# Side-chain replacements in a minibinder against a DUF2845 domain-containing protein

The target was a DUF2845 domain-containing protein from Gammaproteobacteria: MRFREFCIGLLFGLLAFSATSTQAATMRCGSNLISEGELIVDVIRKCGQPAQRQVVGPAVDANGYVAKGAATIENWVYGPSNGAYQYLRFVDGRLVEIRTRMN

The starting binder was a 90-residue miniprotein: DWAVPFAILYLPAKIMKVRREIRMTRRAKRDALRRIDRAEEEGDREELRRAQERLAEAVRRLRRLEKELRKLEEKLLKYVIALIIILIND

A model of the two together, with the target as the first chain:
């Protein structure tokens, strides 16, 4: 009985422990949604080509090779839509930031 | 048998430690994003590159930590299933 009671209490404790969640920013493209972590190809498939696309290549060391730990960063702009612009930032081909601006 | 319930007890602490590291890394990501915005306003290209590299490092670390968290959560699930089987067969 004490073993069974301990196990049942442990199960309830684990259920309470698993109640935590995390949130990520999202953007709507018609009937599609994209969120942080999406691949470039998936964003283009869901939302089409951006209005503007800036690519910042990885840093290069003195020997002309890509520096260790360097990343490719892309800055995209979608819009205007309902008077707003959507700014997307990608690191190594994955979406890391979505910002909406009313300019 | 107390072996399975006892083995299960250390995983929540390890998972909480990894979740704390994820929260800290998310804070570092937000800080890097703010530095990027400030560097763009000021036209400081050197600071912009440094901030973008810090952002990339934070994002890579976050992926590693999230992968580790998934593995720990899967392990915890396996032990929970084992515990349920023990209770059913009791």
């Amino acid at each position: 009985m004490r073993f069974r009671e301990f196990c049942i209490g442990l199960l309830f404790g684990l259920l309470a422990f698993s109640a935590t969640s995390t949130q990520a920013a999202t953007m709507r493209c018609g009937s599609n949604l994209i969120s942080e972590g999406e691949l470039i190809v998936d964003v283009i498939r869901k939302c089409g080509q951006p209005a503007q696309r800036q690519v910042v290549g990885p840093a290069v060391d003195a020997n002309g090779y890509v520096a260790k730990g360097a990343a490719t960063i892309e800055n995209w702009v979608y819009g205007p839509s309902n008077g707003a612009y959507q700014y997307l930032r990608f690191v190594d081909g994955r979406l890391v930031e979505i910002r909406t601006r009313m300019n | 048998d107390w072996a399975v319930p006892f083995a299960i007890l250390y995983l929540p602490a390890k998972i909480m430690k990894v979740r704390r590291e994820i929260r800290m890394t998310r804070r570092a990501k937000r800080d890097a994003l703010r530095r990027i915005d400030r560097a763009e306003e000021e036209g400081d290209r050197e600071e912009l590159r440094r901030a973008q590299e810090r952002l990339a490092e934070a994002v890579r670390r976050l992926r590693r930590l999230e992968k580790e968290l998934r593995k720990l959560e899967e392990k915890l699930l396996k032990y929970v299933i084992a515990l349920i089987i023990i209770l059913i067969n009791d």

The site comprised the target's hydrophobic N-terminal helix and a surface of strands and loops bearing both nonpolar and charged side chains. All structures and binding outcomes described here were computed, not measured. Each variant was compared with the parent sequence, meaning the best design up to that point.

## The second binder helix and the target strands

The first replacement was p.Gln52Tyr. Gln52 had no assignable partners, because the starting binder could not be placed reliably on the target. The change was predicted to be strongly beneficial, and the variant became the parent sequence. Tyr52 rested against target Val56 and Ile73, suggesting that its broad ring supplied a nonpolar anchor that glutamine could not.

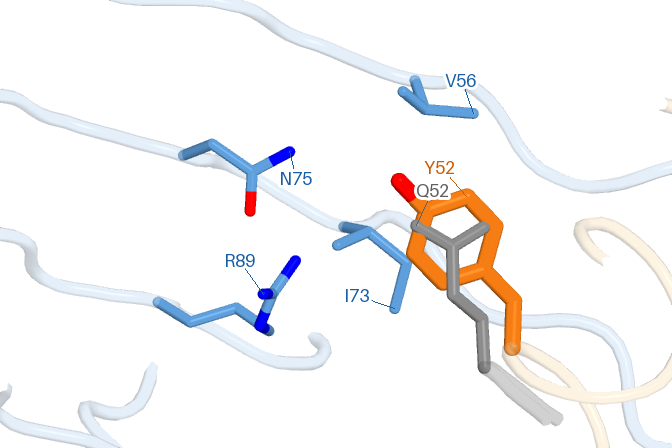
The p.Gln52Tyr replacement near target Val56, Ile73, Asn75 and Arg89, with the old side chain gray, the new one orange and target residues blue. Dashes in these pictures mark polar contacts in a single prediction; only those that persist from model to model count as bonds in the text.

Further along this helix, p.Val59Ile enlarged a side chain that lay against target Val91 and Val96. The prediction was deleterious, so valine stayed. Ile59 reached only Val96, perhaps because its extra carbon prevented a snug fit against both valines.

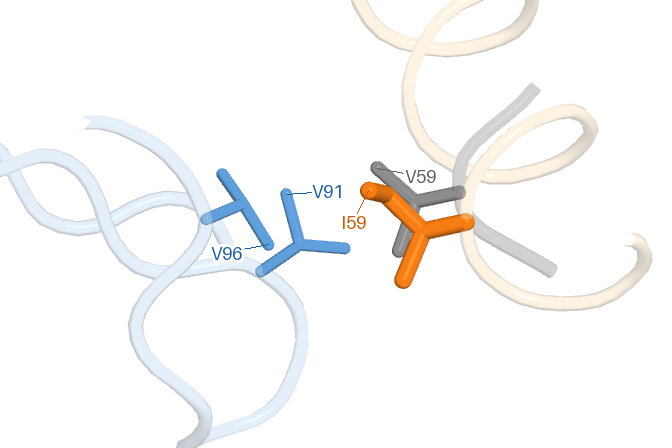
The p.Val59Ile replacement beside target Val91 and Val96.

## Around target Thr20

In the first binder helix, p.Arg19Tyr removed a hydrogen-bond partner of target Thr20. This variant was predicted to be neutral and, like every neutral variant, was not carried forward. Tyr19 found no stable partner, and some packing against the target helix lapsed, while binder Tyr52 gained a hydrogen bond to target Asn75. The bond to Thr20 appeared dispensable.

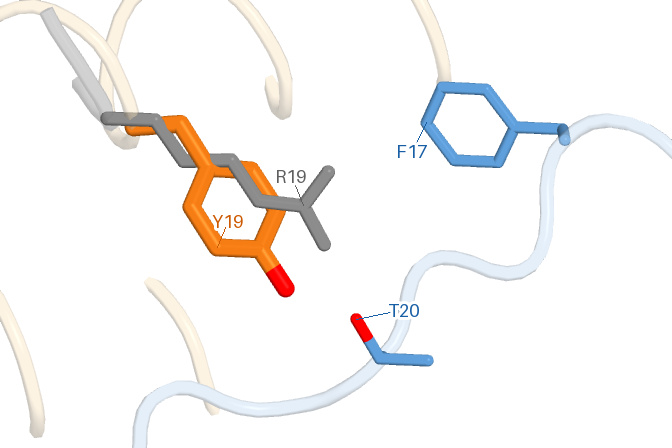
The p.Arg19Tyr replacement near target Phe17 and Thr20.

The replacement p.Glu73Gln took the charge from a second-helix residue with no persistent target contact. Its predicted effect was neutral. Gln73 only grazed target Ser18 and Thr20, and nonpolar contacts elsewhere were reshuffled. The position probably lay too far out for its charge to matter.

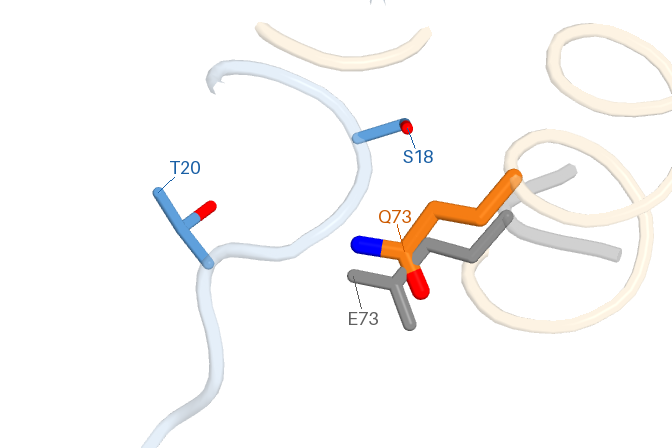
The p.Glu73Gln replacement near target Ser18 and Thr20.

## Around target Arg89

Ile36, in the first binder helix, made marginal contact with target Arg89 and was exchanged in p.Ile36Tyr. A strongly deleterious effect was predicted, and the variant was dropped. No reliable binding arrangement remained, possibly because the ring needed more room than the position offered.

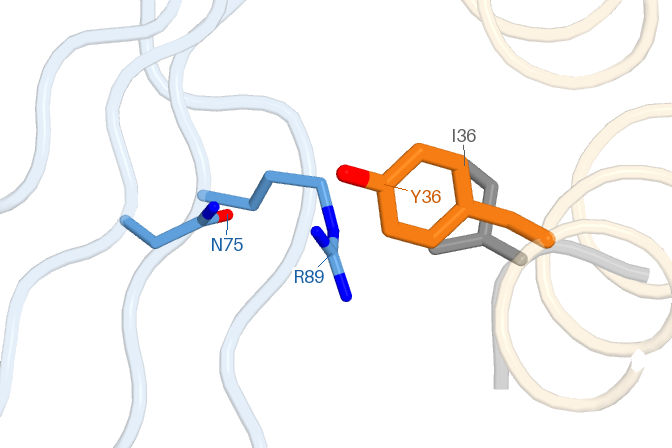
The p.Ile36Tyr variant, overlaid on the parent's pose, near target Asn75 and Arg89.

The variant p.Ile36Val/p.Asp37Arg shortened the same side chain and reversed the charge of its neighbour, which had formed salt bridges with target Arg89 and Arg99. The pair was predicted to be beneficial, and both entered the parent sequence. Val36 still brushed Arg89. Arg37 paired with target Glu97 and lay against Arg99 despite their like charges. Binder Glu40 now bridged to Arg89, and binder Arg63 bonded to the backbone of target Val91. The rearranged charges may have matched this mixed surface better, although neither replacement could be credited alone.

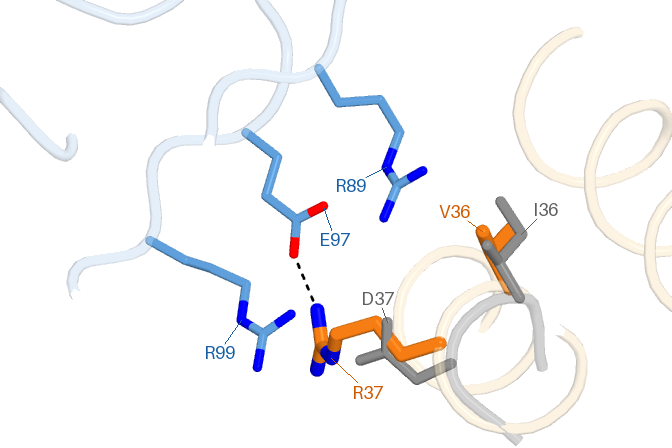
The p.Ile36Val/p.Asp37Arg replacements with target Arg89, Glu97 and Arg99.

Next, p.Glu40Lys reversed the charge of the binder residue now paired with target Arg89. It was predicted to be highly deleterious, and glutamate was retained. Lys40 placed a positive charge close to the arginine, presumably turning attraction into repulsion.

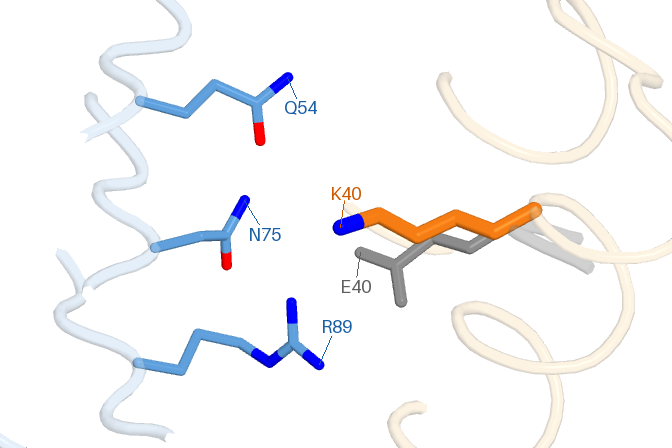
The p.Glu40Lys replacement near target Gln54, Asn75 and Arg89.

## The target helix and the Glu97 patch

Late in the second binder helix, p.Leu83Met altered a residue nestled against target Cys7, Leu10 and Leu11. The prediction was neutral. Methionine kept all three partners, with minor packing changes nearby, so either nonpolar side chain seemed adequate.

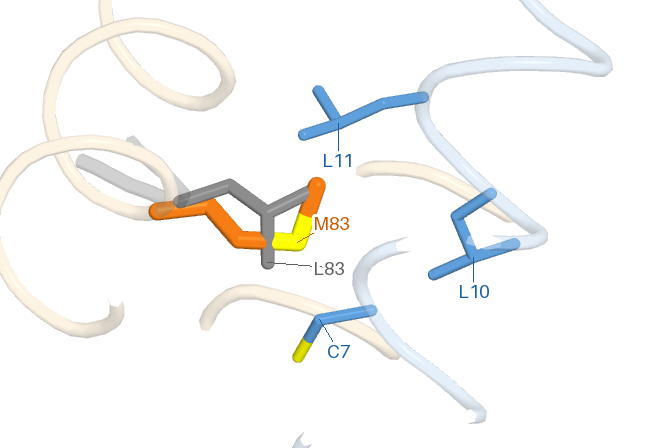
The p.Leu83Met replacement with target Cys7, Leu10 and Leu11.

The replacement p.Leu33His put a polar ring in the first binder helix, where leucine had leaned on target Glu97. It was rejected, with a strongly deleterious predicted effect. His33 kept that contact and even formed hydrogen bonds to target Arg89 and Glu97, but binder Lys29 lost its packing against target Val96. The new bonds may not have repaid the cost of accommodating a rigid, polar ring.

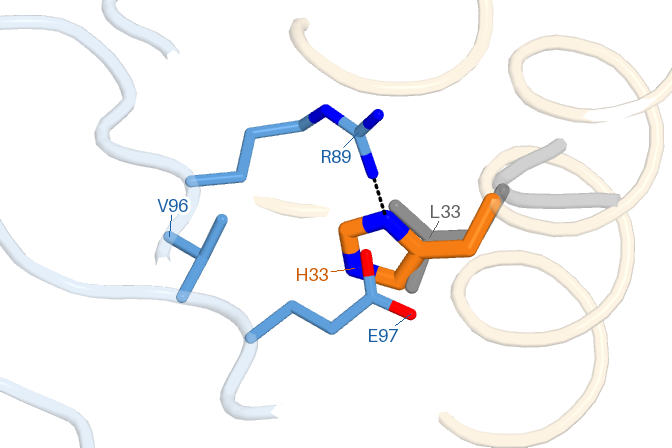
The p.Leu33His replacement near target Arg89, Val96 and Glu97.

With p.Leu33Tyr, the leucine against target Glu97 gave way to a larger ring. This too was predicted to be severely deleterious, and Leu33 remained. The binder could no longer be placed with confidence. Together, the two variants suggested that this position suited an aliphatic side chain better than a ring with a polar group.

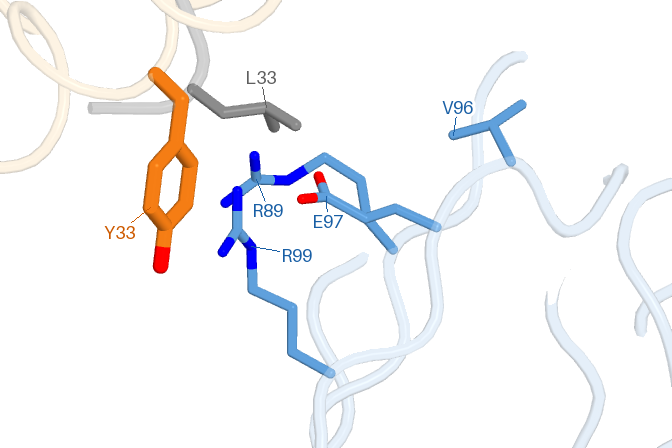
The p.Leu33Tyr replacement near target Arg89, Val96, Glu97 and Arg99.

Near the binder's N-terminus, p.Pro5Phe changed a residue that touched target Phe3 and Phe6. A neutral outcome was predicted. The new ring met target Phe3 and Cys7, while binder Trp2 lost contact with both target phenylalanines, so one nonpolar contact may simply have displaced another.

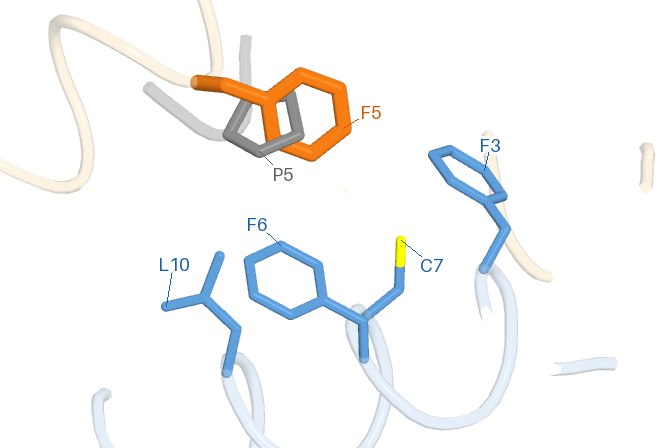
The p.Pro5Phe replacement with target Phe3, Phe6, Cys7 and Leu10.

## The target strands and adjoining loops

In the parent sequence, Tyr52 covered target Val56 and Ile73 and hydrogen-bonded to Asn75. Its replacement, p.Tyr52Arg, was predicted to be strongly deleterious and was discarded. Arg52 still reached both nonpolar residues but lacked the hydrogen bond, and binder Lys29 no longer packed against target Val96. Like the original glutamine, a flexible polar chain was apparently a poor substitute for the ring.

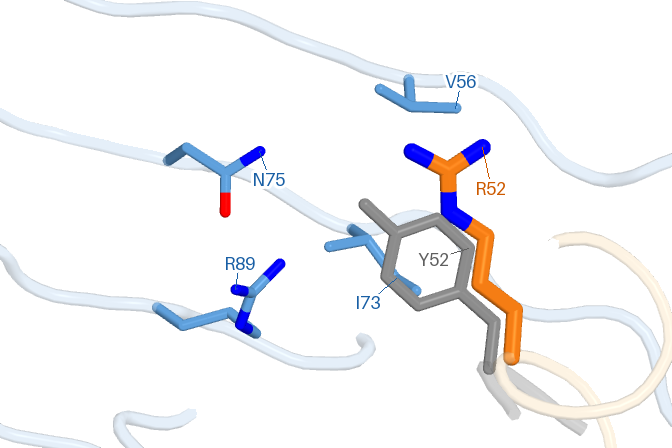
The p.Tyr52Arg replacement near target Val56, Ile73, Asn75 and Arg89.

The variant p.Arg63Trp changed a second-helix residue that bonded to the backbone of target Val91 and lay against the like-charged Arg94. Predicted to be beneficial, it became the parent sequence. Trp63 packed against Val91 and Arg94, while binder Arg60 lost some packing with target Gly69. Removing the repulsion and adding a broad aromatic face probably outweighed the lost hydrogen bond.

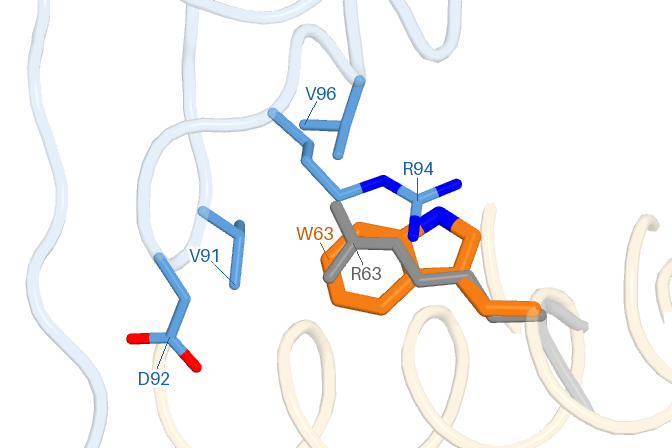
The p.Arg63Trp replacement with target Val91, Asp92, Arg94 and Val96.

Two charges were removed in p.Glu40Thr/p.Arg60Ile. Glu40 had paired with target Arg89, whereas Arg60 had bridged to target Asp92 and bonded to the backbone of Gly69 and Ala70. The combination was predicted to be highly deleterious and was not adopted. No dependable complex emerged. Neither new side chain could form a salt bridge, a plausible cause, but their separate contributions were unknown.

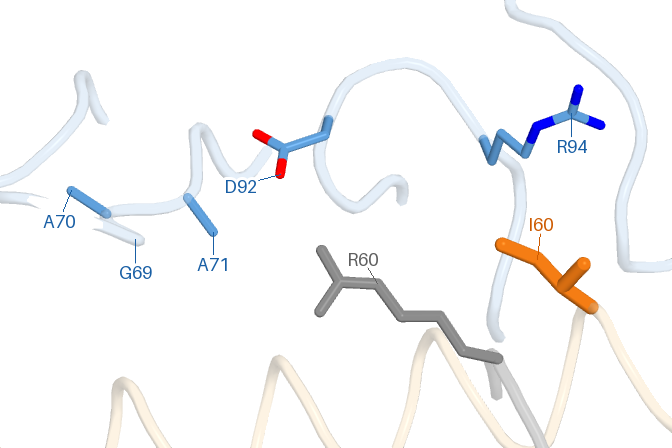
The p.Arg60Ile replacement near target Gly69, Ala70, Ala71, Asp92 and Arg94.

## The binder N-terminus and nonpolar contacts of the second helix

The replacement p.Asp1Ser affected the terminal residue, which had only a glancing contact with target Phe3. It was predicted to be neutral. Ser1 had no lasting partner, and binder Trp2 and Pro5 lost some packing against the target helix, implying that this end contributed little.

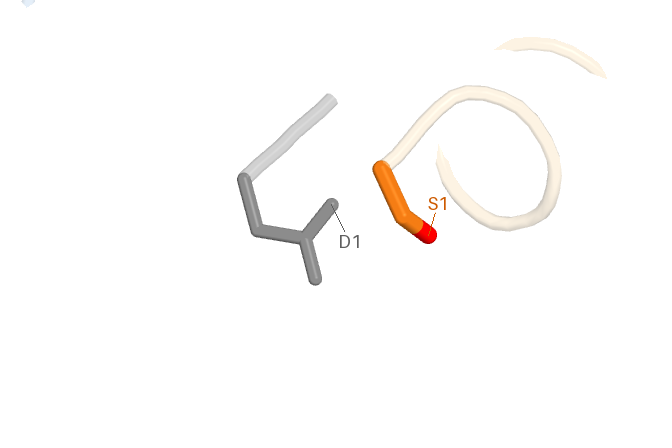
The p.Asp1Ser replacement, with the earlier binder overlaid on the new pose and no target residue close enough to draw.

In p.Leu55Asn/p.Val80Ile, the original residues had contacted target Val91 and Leu14, respectively. The predicted effect was strongly deleterious, leaving the parent sequence unchanged. The variant had no well-defined position on the target. Asparagine may have spoiled a nonpolar contact, or isoleucine may have crowded the target helix, but the two could not be separated.

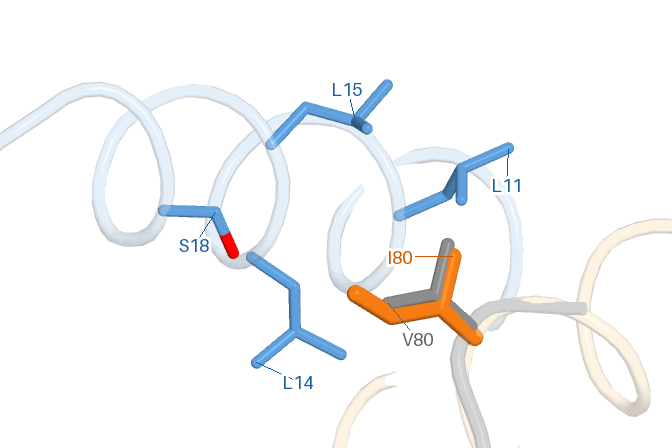
The p.Val80Ile replacement, overlaid on the parent's pose, near target Leu11, Leu14, Leu15 and Ser18.

## Requirements of the site

The best design carried p.Ile36Val/p.Asp37Arg/p.Gln52Tyr/p.Arg63Trp. It was predicted to be a large improvement on the start, with a confidently modelled interface.

Its sequence was: DWAVPFAILYLPAKIMKVRREIRMTRRAKRDALRRVRRAEEEGDREELRRAYERLAEAVRRLWRLEKELRKLEEKLLKYVIALIIILIND

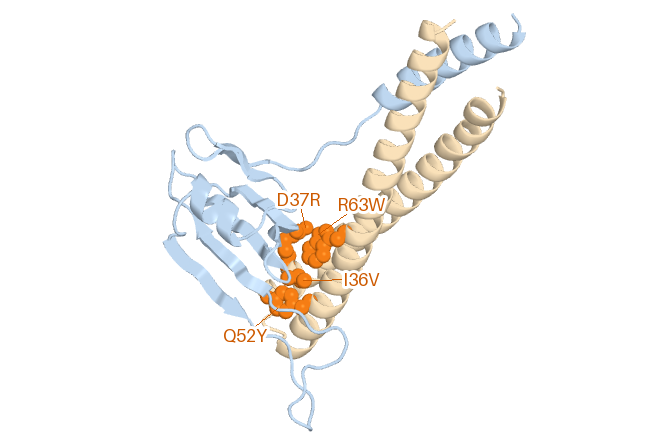
The whole final complex, with the target pale blue, the binder pale orange and side chains differing from the start as orange spheres.

On the target strands, the predictions favored aromatic residues at binder position 52, against target Ile73, and position 63, against Val91 and Arg94. Between them, Leu55 met target Val91, and valine suited position 59 better than isoleucine. The favored charge pattern paired binder Glu40 with target Arg89, Arg37 with Glu97 and Arg60 with Asp92, although only position 40 was tested alone.

The target helix was covered by nonpolar residues from both binder helices, including Leu76, Val80, Leu83 and Leu87. Single replacements at binder positions 1, 5, 19, 73 and 83 made little predicted difference. The predictions argued against histidine or tyrosine at position 33, tyrosine at 36, a positive charge at 40 and flexible polar side chains at 52.